Scientist: The target is a NADAR domain-containing protein from Azospirillum: MTQLINSFRGEFFFLSNFFPVVIWNGGIRYLSMEHAFQAAKTLDMAERRMIAELPTPGQAKRTGRKVTLRPDWEQVKLAMMERIVRRKFSIPSLAQRLIATFPAKIVEGNTWGDRYWGVCAGVGANHLGEILMKIRKELMEAVH
The starting binder is a nanobody: EVQLVESGGGLVQAGGSLRLSCVASGIDVSGLFIAWYRQPPGNERDWVATINLGVILYADSVKGRFTVSRDNAKNTLYLQMNSLEPEDTATYYCWDEFKDIWGQGTLVTVSS

Structure prediction before any mutation:
């Protein structure tokens, strides 16, 4: 029985922001959570559409550093991530896979120093992992 | 269900003023991410203003002329538009960014 998920690879790739999944927001179709999240950084709809057209989440991430950053981004980014994760896991097959991770602790372990969304070298707030576990709990309660 | 209904659009002379309303139902506007956008004919929706968590932001093109306010008792968001110019002509929408719900829009026409 897995008690800790700390790498979003292999069978757990579906937890990654890079996992291919269609996310709709504001009438725009995004190819991954990463696309949707990076687009949420700007209030400019043309910039959002430009990110949506990029073929890979890596390109979306790099381009997201160049958008006209909304001045309230630091205040809203946690809520935006939760909203996008909730949209992804409203898809029934992904919801079932997320439920199946119970009771494992979910940690976005990384080697690139992200201590806000994940954990690096044993340190981090793991906000993405906490959001995933929160939504998993909600999904399990809705089944009953 | 969550619904947003805009009203208050119309024809106004350049230099004039107009106040738009966005009435929400099914949600409380005091705690939500609500934005005003406008769509000039044949163009993309342009951001106008956002209110979230008590912080109000304006696009540079409307800053100093437009003011967002809310009335929690009426569950309504307002856009006060002053010193209107012909380039402000557009359909104005409110958007609940969190729920991804748009209102139907209200047309504002500014004549010279």

Colleague: Every structure and binding effect here is computed, not measured.

Scientist: Binder L57 touches target P71 and D72, and binder F98 rests on target A79 and R83. Does L57->I + F98->L weaken or strengthen association?

Colleague: It is predicted to strengthen it, so this mutant becomes the parent sequence. I57 keeps the same partners, while L98 adds target M80. Leucine may fit that helical surface better, though either mutation could be responsible.

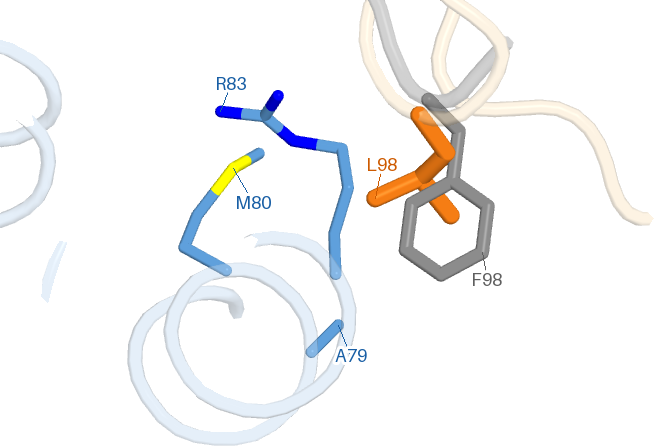
F98->L beside target A79, M80 and R83, with the old side chain gray, the new orange and target residues blue. Dashes in these pictures mark polar contacts in a single prediction; a bond that most other predictions lack is treated as absent in the text.

Scientist: Binder T50 grazes target L43, R70 and D72, while L98 lies against target A79, M80 and R83. Does T50->I + L98->Q bind more poorly than the parent sequence?

Colleague: Yes, far more poorly in the prediction. I50 settles against target L43 and D72, but Q98 only brushes R83 and R87. Binder W47 gains target P71, and binder W95 loses target R48. Polar glutamine probably suits the A79 and M80 patch badly.

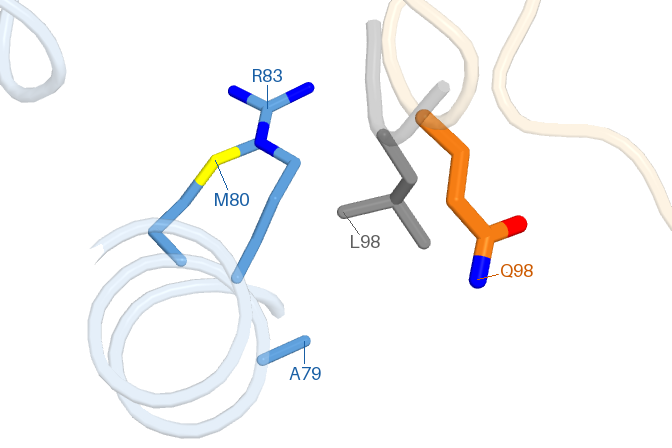
L98->Q beside target A79, M80 and R83.

Scientist: Binder W95 touches target G26, M45 and R48, with I57 on target P71 and D72 and L98 on the M80 patch. Does I57->V + W95->Y + L98->P give the target a stronger partner?

Colleague: No, a far weaker predicted partner, with no reliable placement. Proline may distort CDR3, and tyrosine covers less surface than tryptophan, but their effects aren't separable.

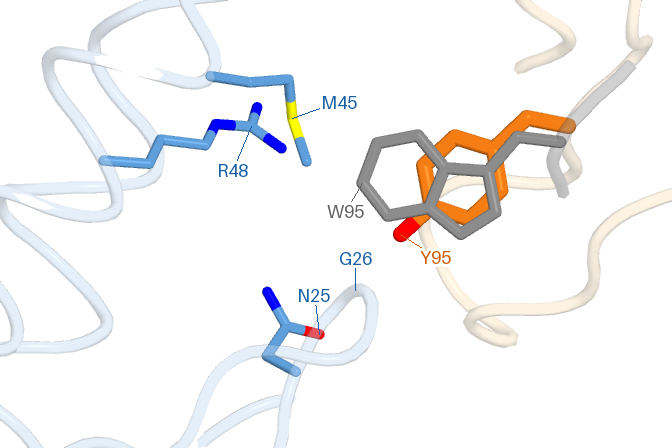
W95->Y beside target N25, G26, M45 and R48.

Scientist: Binder N52 hydrogen-bonds to target D72. Binder E97 forms salt bridges with target R48 and R70, as binder D100 does with R87. Would you expect N52->P + E97->I + D100->N to help engagement?

Colleague: No, it is expected to hinder it greatly, and no dependable pose emerges. Removing both carboxylates plausibly leaves those arginines without complementary charges, and proline cannot replace asparagine's hydrogen bond.

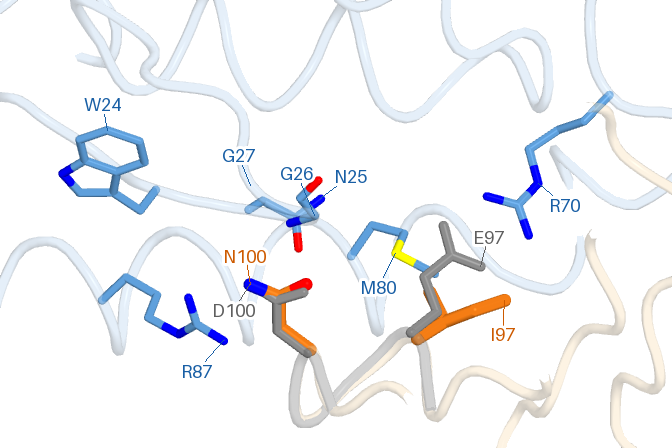
E97->I + D100->N laid onto the parent's pose, near target N25, R70, M80 and R87.

Scientist: Binder N52 also touches target V76, and E97 touches target M80. Is N52->Y + E97->T an upgrade?

Colleague: No, it's a large predicted downgrade, with no trustworthy placement. Threonine cannot form the salt bridges, and tyrosine may be too bulky beside target D72.

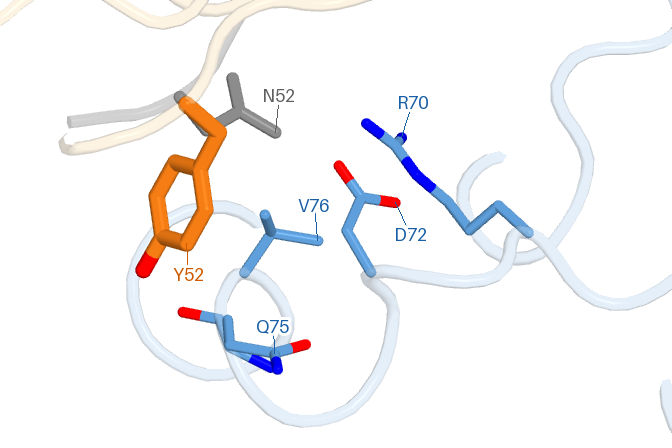
N52->Y laid onto the parent's pose, near target R70, D72, Q75 and V76.

Scientist: Consider W95->H + E97->F + D100->S, replacing a contact with target M45 and the bridges to R48, R70 and R87. Does it raise, lower or preserve binding?

Colleague: It lowers predicted binding sharply. The binder adopts a different pose, with F97 against target I99, M140 and V143, H95 against V143, and S100 skimming target Q96. Without the acids and tryptophan, it presumably no longer matches the original site.

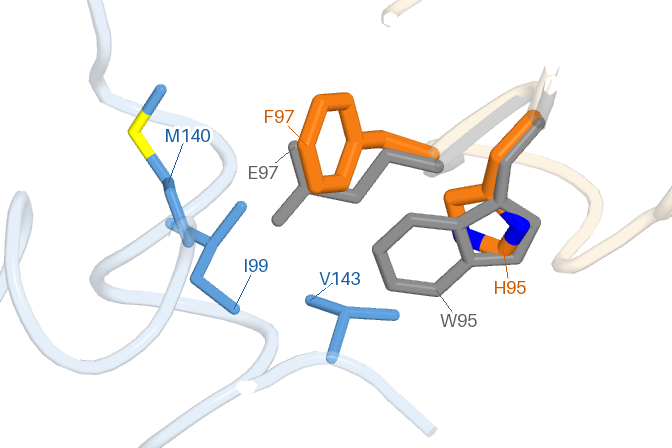
E97->F + W95->H, with the old binder laid onto the new pose, near target I99, M140 and V143.

Scientist: Binder F33 rests on target V76 and M80, while binder G31 and I34 make no lasting contact. Does G31->E + F33->I + I34->V weaken or strengthen association?

Colleague: It weakens the modelled association. I33 keeps only V76, binder N52 loses its hydrogen bond to target D72, and E31 and V34 find no steady partner. The lost contacts may explain it, but no single mutation can be blamed.

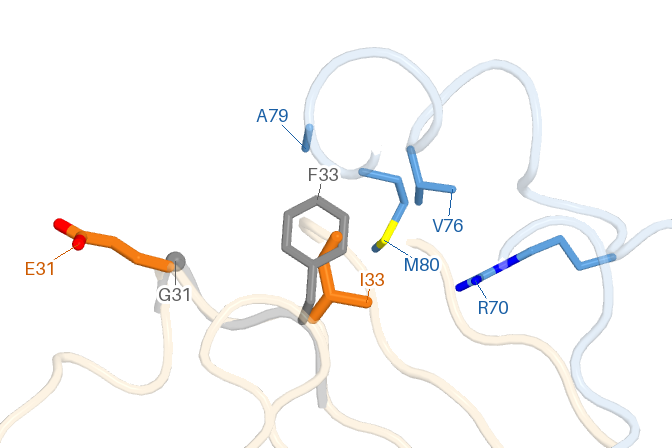
F33->I + G31->E with target R70, V76, A79 and M80.

Scientist: Binder I57 meets target P71 and D72, and L98 covers target A79, M80 and R83. Is I57->V + L98->H a poorer binder than the parent sequence?

Colleague: Yes, it is predicted to be much poorer. V57 loses D72, and H98 merely grazes target R83 and R87. Both sites seem to lose packing, through a shorter side chain at one and a more polar one at the other.

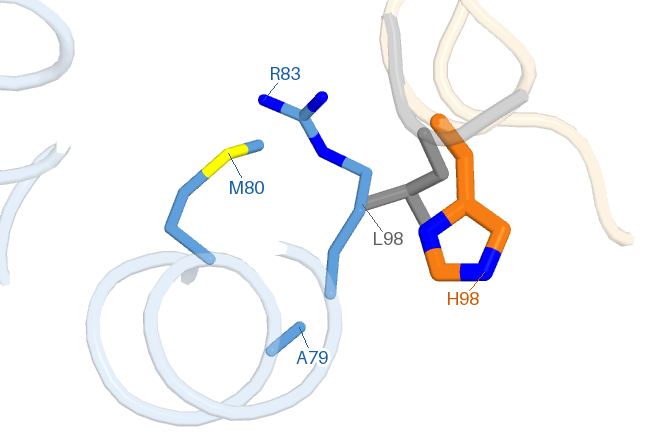
L98->H beside target A79, M80 and R83.

Scientist: Binder N52 bonds to target D72, and D100 engages target N25, R87 and the G26 backbone. Could you check whether N52->H + D100->Q makes a stronger partner?

Colleague: It makes a much weaker one in the prediction, with no convincing pose. Glutamine lacks aspartate's charge, and histidine may not reproduce asparagine's bonding geometry.

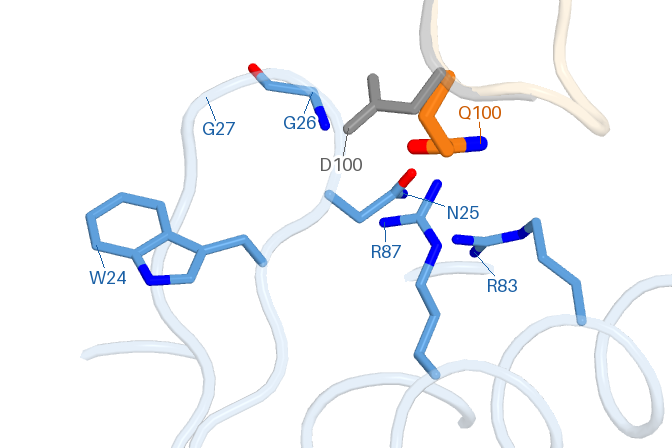
D100->Q laid onto the parent's pose, near target N25, G26, R83 and R87.

Scientist: Binder E97 and D100 pair with target arginines, flanking L98 on the M80 patch. Would E97->M + L98->Y + D100->T help engagement?

Colleague: No, predicted engagement suffers severely, and the binder's position is uncertain. Losing both negative charges is a likely cause, though tyrosine could contribute.

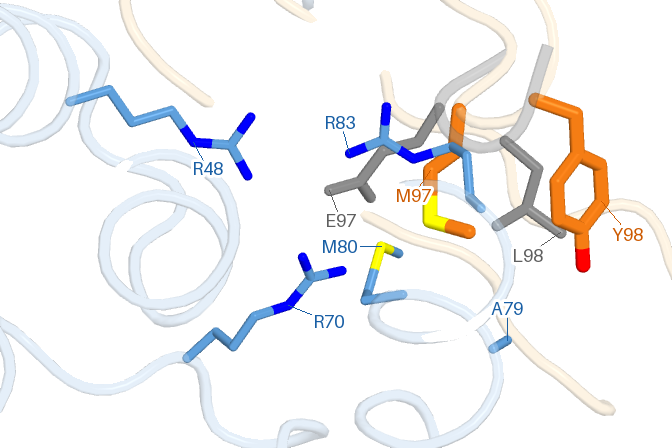
L98->Y + E97->M laid onto the parent's pose, near target R48, R70, A79, M80 and R83.

Scientist: Binder F33 sits on target V76 and M80, while binder G54 and V55 lack steady contacts. Is F33->I + G54->V + V55->S an upgrade?

Colleague: Yes, a predicted upgrade, and it becomes the parent sequence. I33 keeps both partners here, V54 reaches target Q75, and S55 has no lasting contact. The added packing may help. Since I33 also appears in a losing mutant, its companions seem to matter.

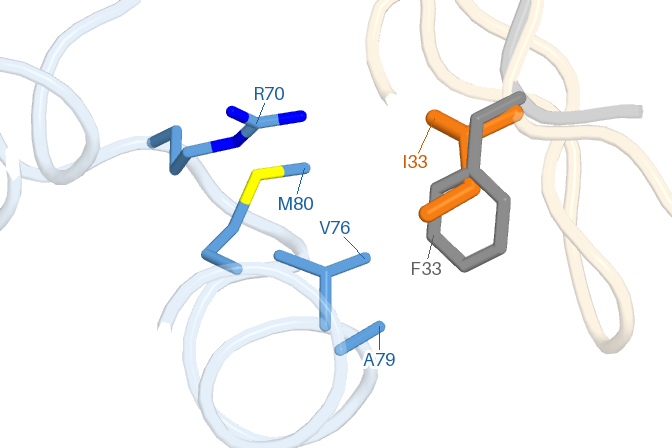
F33->I beside target R70, V76, A79 and M80.

Scientist: Consider N52->H + V54->Q + D100->E, at positions touching target D72, Q75 and R87, respectively. Does it raise, lower or preserve binding?

Colleague: It greatly lowers computed binding, leaving no reliable pose. Glutamate keeps the charge, so length may matter at 100, but H52 or Q54 could equally explain the loss.

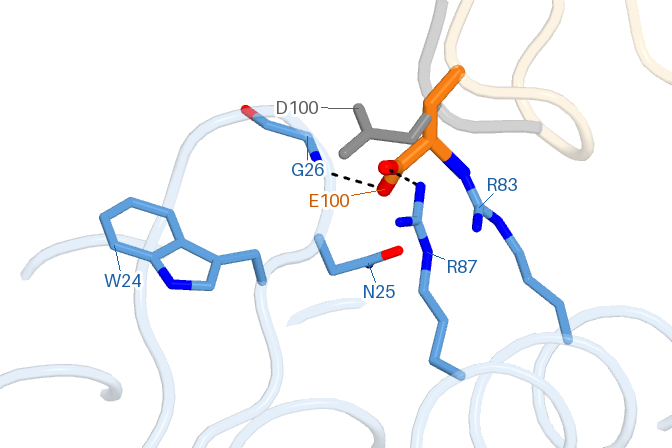
D100->E beside target N25, G26, R83 and R87.

Scientist: Binder G31 and I34 have no steady target partners. Does G31->R + I34->V weaken or strengthen association?

Colleague: Neither: predicted binding is about the same, and the parent sequence stays. The new residues also lack lasting contacts, which probably explains the tolerance.

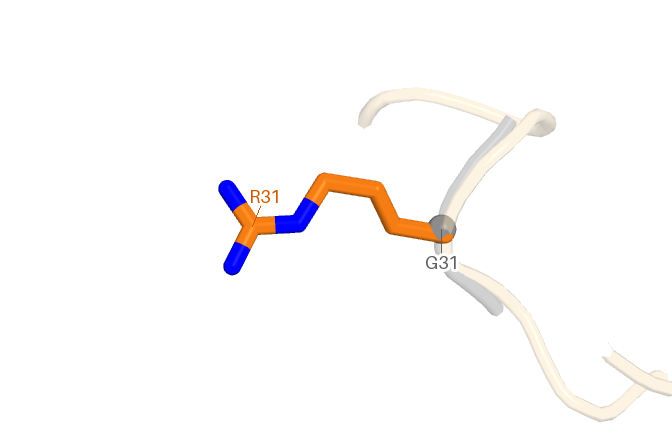
G31->R, with no target residue close enough to draw.

Scientist: Binder N52 touches target D72 and V76, S55 has no steady partner, and L98 covers the M80 patch. Does N52->F + S55->T + L98->Y bind more poorly than the parent sequence?

Colleague: Yes, predicted binding is far poorer. F52 lies on target Q75 and V76 without the D72 bond; V54 loses Q75, which T55 only brushes. Y98 hydrogen-bonds to target E82, R86 and R87 but leaves M80. The new polar bonds apparently cannot repay those losses.

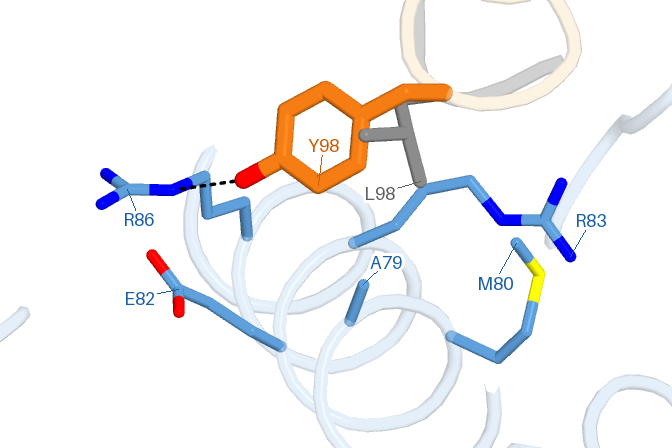
L98->Y beside target A79, M80, E82, R83 and R86.

Scientist: Binder N52 and I57 share target D72, I57 also touches target P71, and S55 remains unengaged. Does N52->A + S55->H + I57->N give the target a stronger partner?

Colleague: No, a far weaker one as modelled. A52 touches D72 without a hydrogen bond, and N57 keeps only P71. Target Q75 bonds to H55 and meets binder L53 but loses V54, while binder E44 loses target M45. A loosened hold around D72 may outweigh the additions.

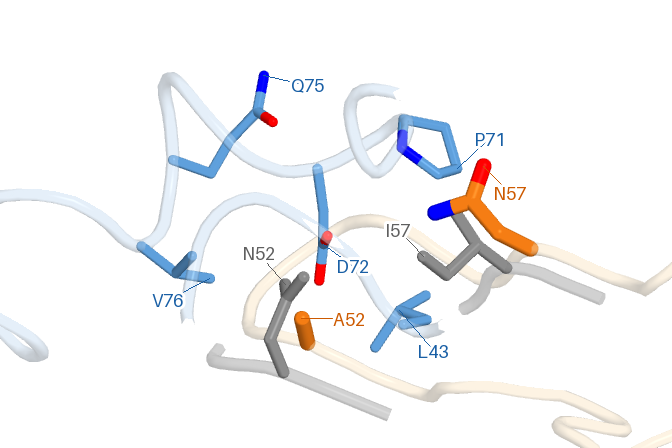
I57->N + N52->A near target L43, P71, D72, Q75 and V76.

Scientist: Which design is best overall?

Colleague: The one carrying F33->I + G54->V + V55->S + L57->I + F98->L. Its interface is confidently modelled, and it is predicted to bind far better than the start: EVQLVESGGGLVQAGGSLRLSCVASGIDVSGLIIAWYRQPPGNERDWVATINLVSIIYADSVKGRFTVSRDNAKNTLYLQMNSLEPEDTATYYCWDELKDIWGQGTLVTVSS

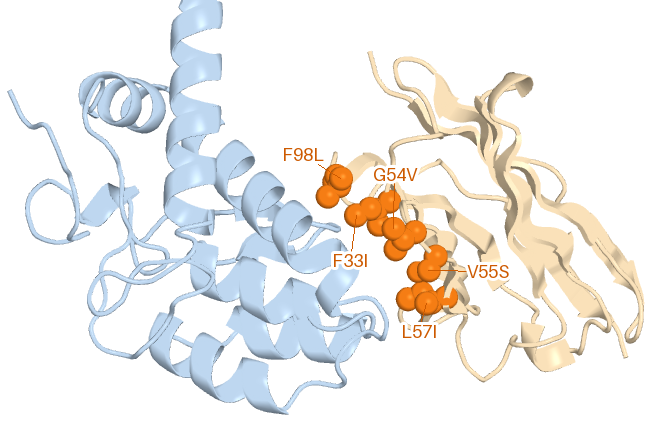
The final complex, with the target pale blue, the binder pale orange and side chains that differ from the start as orange spheres.

Scientist: What does this target want from a binder?

Colleague: The predictions favor acids facing its arginines: binder E97 for R48 and R70, and D100 for R87. They also favor binder N52 bonding to target D72, and nonpolar packing nearby: L98 on target A79, M80 and R83, I33 on V76 and M80, V54 on Q75, and I57 on P71 and D72. Binder Y37, W47, W95 and W102 cover the region of target L43 and M45, while binder E44 pairs with target R49.

Because the mutations come in groups, each preference is an inference. Still, the predictions argue against neutralizing binder positions 97 or 100, replacing N52, shortening I57, or putting polar residues or proline at 98, even when new hydrogen bonds appear.